# Changes to a minibinder against a bacterial DUF559 protein

An arginine in a target loop stood out at this binding site, where an aspartate, a glutamate and a phenylalanine of the starting binder converged on it. The target was a bacterial DUF559 domain-containing protein, and the design was a helical minibinder of 85 residues. All structures and binding effects described here were computed, not measured.

Target sequence: MPKKAVPHQYHHYNPQLKHPARRLRTDGTKAEASLWKWGLRASQLRGYAFRRQRPVLHYIADFMCQELMLVIELDGCTHAWEEVAQRDARKQADLEAAGFTVLRFTDEEVLTQMNSVMARIEVYIDSFEAGRRG

Starting binder: GREMMEMRLDNLIQGARRDVEAIKEAVELMREYLRLYPEETEMAREFLENLDGVIKYYLRRHPGDEEAKEAYEELKRLIEDFRRQ

The binder met the target through helices 1 and 3. Each mutant was made from, and compared with, the parent sequence, meaning the best design up to that point. Changes were carried forward only where stated.

## 1. G53->F

With G53->F introduced, the predicted affinity of the binder for the target fell sharply. The glycine, in helix 3, had only grazed target A42 and S43, and the mutant could not be placed on the target with confidence. Having no side chain probably let glycine lie close to this loop, where a phenyl ring would not fit.

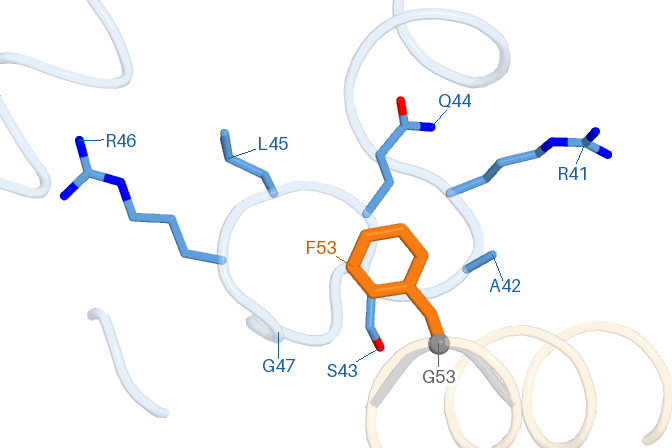
G53->F laid onto the earlier pose beside target R41 to G47, with the old side chain in gray, the new one in orange and target residues in blue. Dashes in these pictures mark polar contacts in a single prediction; the discussion ignores those that don't recur across predictions.

## 2. E49->M

The model suggested that E49->M left affinity lower than before. In helix 3, E49 had formed a salt bridge with target R41 and rested against A42. Methionine touched both but could not pair with the arginine's charge, which likely explained the loss. Binder N50 also lost its hydrogen bond to the backbone of target F50.

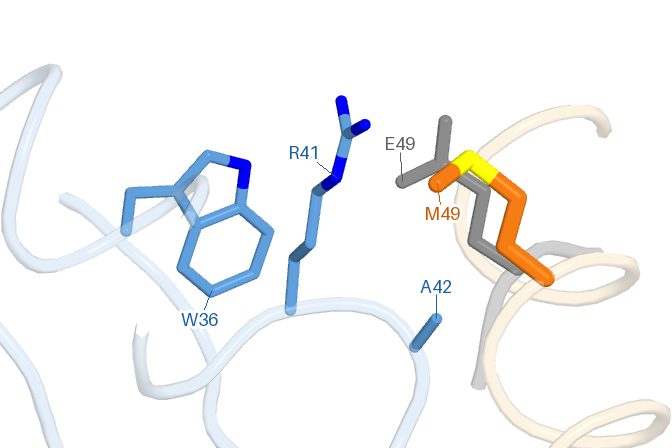
E49->M with target W36, R41 and A42.

## 3. R45->D + N50->L

The R45->D + N50->L mutant was predicted to bind about as well as the parent sequence. Position 45 of helix 3 had no lasting target contact in either form. N50 had hydrogen-bonded to target S43 and the F50 backbone. Leucine kept only the bond from its own backbone to S43, while still lying against target A49 and adding R51.

Elsewhere, binder R17 gained a hydrogen bond to target Y48, and binder E46 lost its salt bridge to target R52. Gains and losses may have cancelled.

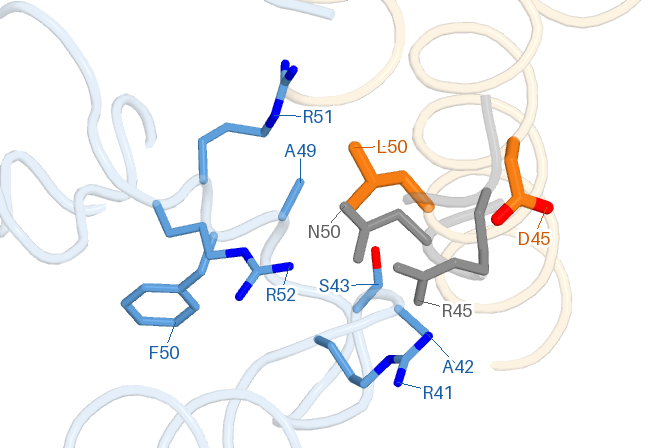
R45->D + N50->L with target residues including S43, A49, F50 and R51.

## 4. M43->E

When M43->E was introduced into the parent sequence, predicted binding improved. The methionine in helix 3 had scarcely reached target R51, whereas glutamate formed a salt bridge with it. Binder D10 and E46 already paired with that arginine, but this basic patch apparently had room for more negative charge. The mutant became the parent sequence.

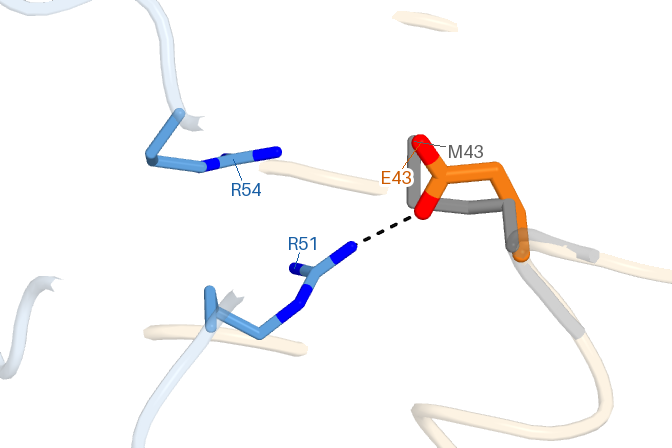
M43->E with target R51 and R54.

## 5. Q14->E

Against the parent sequence, Q14->E was computed to be equivalent. In helix 1, Q14 had nestled against target Q66 and E67 and hydrogen-bonded to the E67 backbone. Glutamate stayed against E67, bringing like charges together, but lost the other contacts, and the binder shifted. The contacts did not explain why this cost so little.

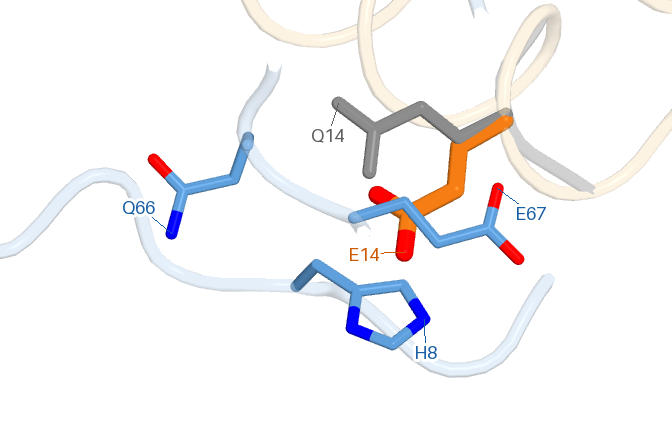
Q14->E with target H8, Q66 and E67, the old binder laid onto the new pose.

## 6. N50->F

With N50->F introduced, modelled affinity dropped steeply. No reliable binding pose emerged, whereas the asparagine had fitted among target S43, A49 and F50. Since leucine had been tolerated here in mutant 3, the bulk of the ring was a likelier cause than the loss of hydrogen bonds alone.

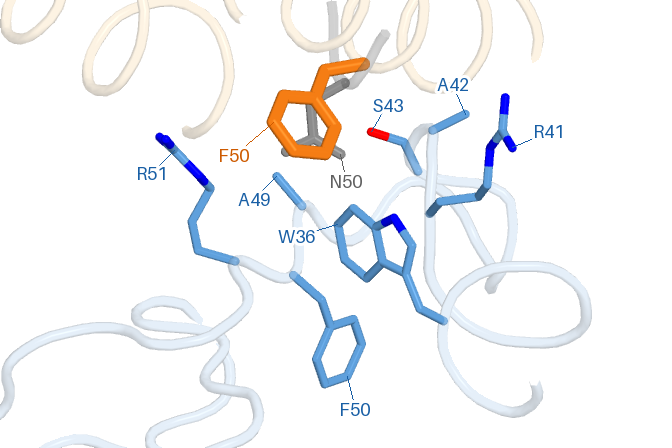
N50->F with target residues including S43, A49 and F50.

## 7. E43->H + V54->K

The model suggested that E43->H + V54->K left affinity far lower than before. In helix 3, histidine gave up the salt bridge to target R51. V54 had only skimmed target S43 and G47, while lysine lay along G47, Y48 and A49, hydrogen-bonded to the G47 backbone and paired with target E67. Binder R17 lost its own bridge to E67.

The lysine may have merely displaced R17 while paying to bury its charge, but its effect could not be separated from that of the histidine.

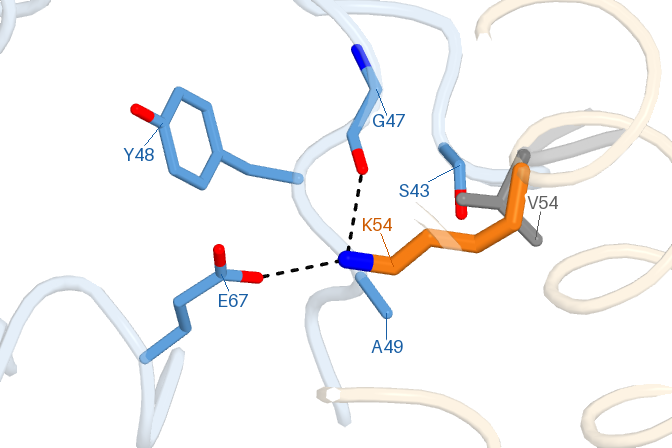
V54->K with target S43, G47, Y48, A49 and E67.

## 8. E46->F

The E46->F mutant was predicted to bind worse. E46, in helix 3, had bridged to target R51 and R52 and leaned on W36, whereas phenylalanine only rested against R51. Binder D10 also lost its salt bridge to target R54, and binder N50 traded its bond to the target F50 backbone for contact with A42. Aromatic packing seemed a poor substitute for charge pairing.

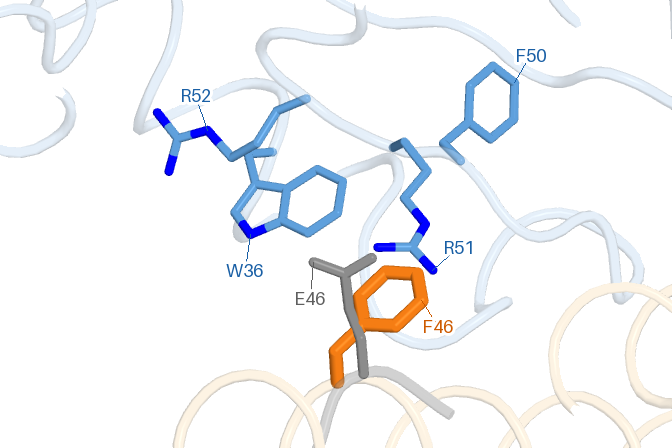
E46->F with target W36, F50, R51 and R52.

## 9. I13->L + Q14->Y

When I13->L + Q14->Y was introduced into the parent sequence, computed binding weakened. In helix 1, leucine made fuller contact with target A49 than isoleucine had. Tyrosine stayed against target E67 but lost the backbone hydrogen bond and the contact with Q66. The binder shifted, and its R17 no longer sat near the like charge of target R132. The losses may have outweighed these apparent gains, though neither change was tried alone.

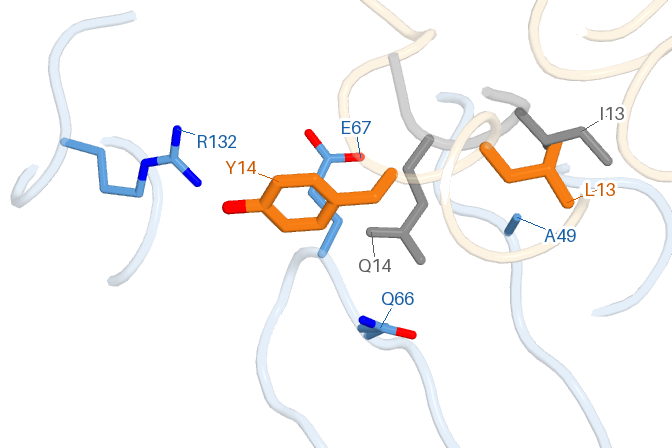
I13->L + Q14->Y with target A49, Q66, E67 and R132.

## 10. Q14->R + R17->N

Against the parent sequence, Q14->R + R17->N was predicted to be much weaker. The mutant found no dependable position on the target. Besides the contacts of Q14, helix 1 had used R17 to hydrogen-bond to the target R46 backbone, cover G47 and Y48, and pair with E67 and E129. A short, neutral asparagine could hardly do the same, and an arginine at position 14 apparently did not compensate.

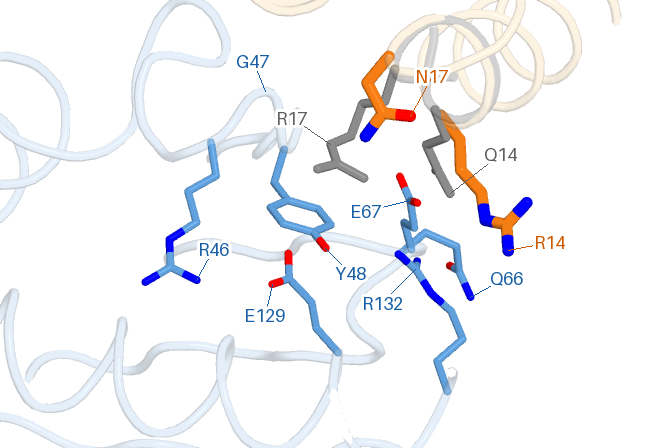
Q14->R + R17->N laid onto the earlier pose, with target residues including R46, Y48, E67 and E129.

## 11. R17->S + E49->Y

With R17->S + E49->Y introduced, expected affinity fell a long way. Of the arginine's network, serine kept only a faint contact with target G47. Tyrosine stayed against target A42 but lost the salt bridge to R41. Binder Q14 gained a hydrogen bond to the target A49 backbone, probably too little to offset losing charge pairs on both helices.

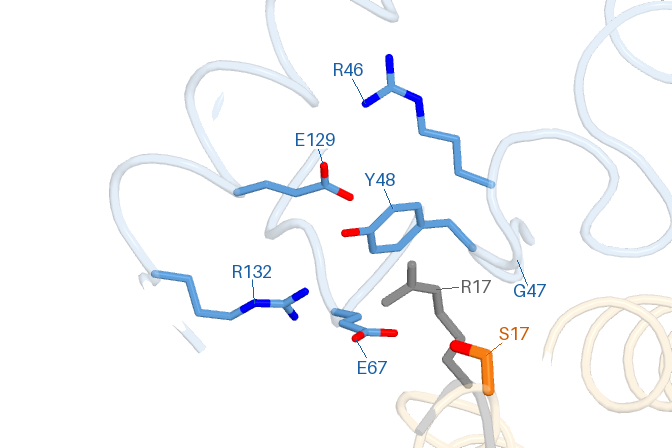
R17->S with target R46, G47, Y48, E67, E129 and R132.

## 12. E46->A

The model suggested that E46->A left affinity below that of the parent sequence. Alanine lost the contact with target W36 and the salt bridges to R51 and R52, merely brushing R51. With small and large neutral residues both faring worse here, the missing carboxylate was the likely common cause.

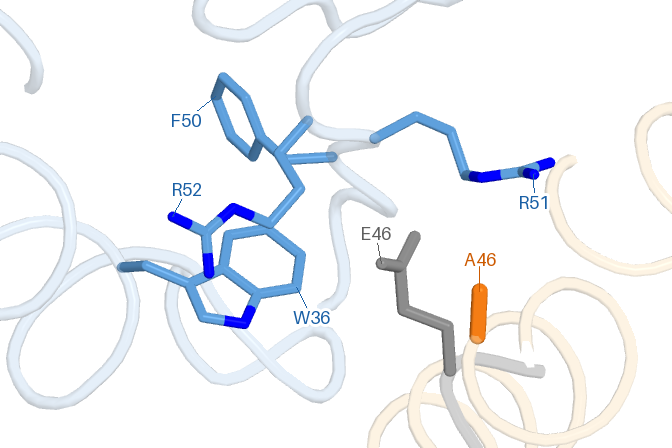
E46->A with target W36, F50, R51 and R52.

## 13. E49->K

The E49->K mutant was predicted to bind far worse. Lysine still touched target A42, but put a positive charge beside R41 where a salt bridge had been. Binder E46 also lost contact with target W36. Repulsion plausibly explained why reversing the charge cost more than removing it with methionine.

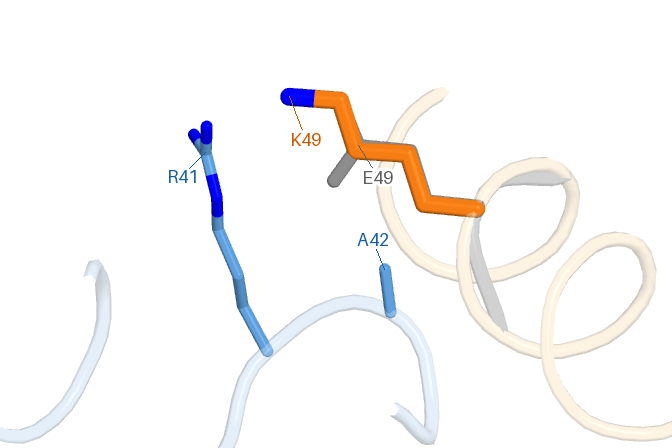
E49->K with target R41 and A42, the old binder laid onto the new pose.

## 14. E46->F + E49->Y

When E46->F + E49->Y was introduced into the parent sequence, modelled binding was greatly weakened. The glutamates' salt bridges to target R41, R51 and R52 gave way to phenylalanine lying on R51 and tyrosine hardly reaching A42. The binder shifted, its D10 lost the bridge to target R54, and its Q14 and N50 lost bonds to the target E67 and F50 backbones, although N50 gained contact with A42. The drop exceeded that of E46->F alone, suggesting that the tyrosine added to the damage.

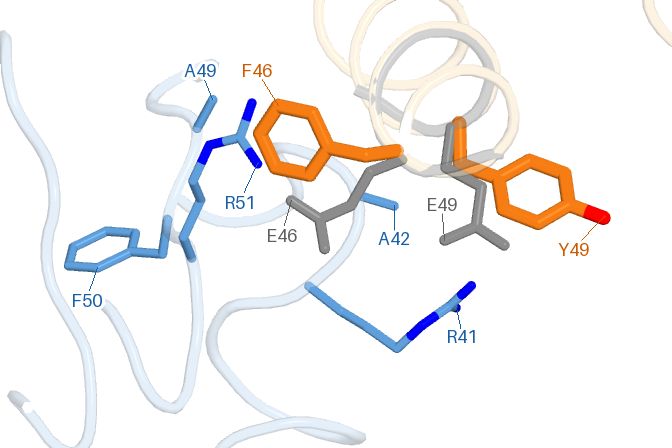
E46->F + E49->Y with target residues including R41, A42 and R51, the old binder laid onto the new pose.

## 15. Q14->E + Y72->L

Against the parent sequence, Q14->E + Y72->L was computed to be stronger. In a shifted pose, E14 lost glutamine's bond to the target E67 backbone and hydrogen-bonded to Q66, while staying against the like-charged E67. Binder N11 also bonded to Q66, binder M7 settled against target Y10, and binder R2 approached the like charge of target K18.

Position 72, in helix 4, made no sustained target contact before or after. Yet Q14->E alone had made little difference, so Y72->L seemed to matter, alone or in combination, perhaps by altering how the helices packed. This mutant became the parent sequence.

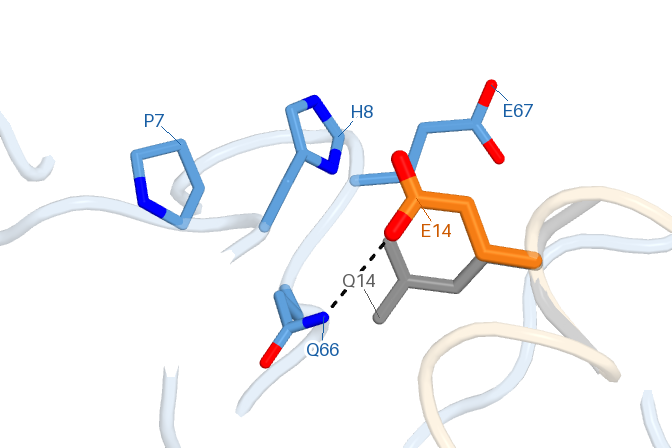
Q14->E with target P7, H8, Q66 and E67, the old binder laid onto the new pose.

## 16. E28->A

With E28->A introduced, predicted affinity held steady. Neither residue at this helix 2 position had a regular contact with the target, which probably accounted for the result. Binder M7 parted from target Y10 and binder R2 from target K18, so those contacts were perhaps minor or offset each other.

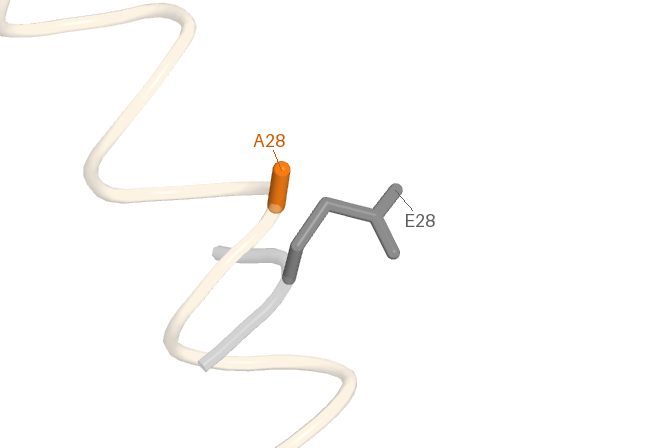
E28->A, with no target residue near enough to be drawn.

## What the target wanted from a binder

The best design was mutant 15, carrying Q14->E + M43->E + Y72->L. It had a confidently modelled interface and was predicted to bind far better than the start.

Final binder: GREMMEMRLDNLIEGARRDVEAIKEAVELMREYLRLYPEETEEAREFLENLDGVIKYYLRRHPGDEEAKEALEELKRLIEDFRRQ

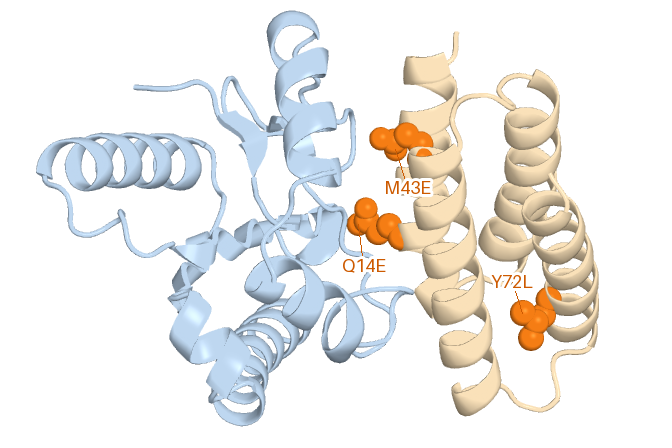
The final complex, with the target in pale blue, the binder in pale orange and the side chains that differ from the start as orange spheres.

The predictions favored acidic side chains facing the target's arginines. In the final design, binder E43 paired with target R25 and R51, E46 with R51 and R52, and E49 with R41. Binder D10 and E40, never varied, added bridges to target R51 and R54 and to R22, respectively. Near target E67 the charges were reversed, and the predictions favored keeping binder R17, although it was only replaced alongside other changes. Binder position 14 accepted glutamine or glutamate beside target Q66, with glutamate doing best in the company of L72.

Where helix 3 ran close to the target's loop, the predictions favored compact residues: glycine at position 53, and asparagine or possibly leucine at position 50. They argued against aromatic rings at those positions, against neutral replacements for E46 or E49, and strongly against a positive charge facing target R41.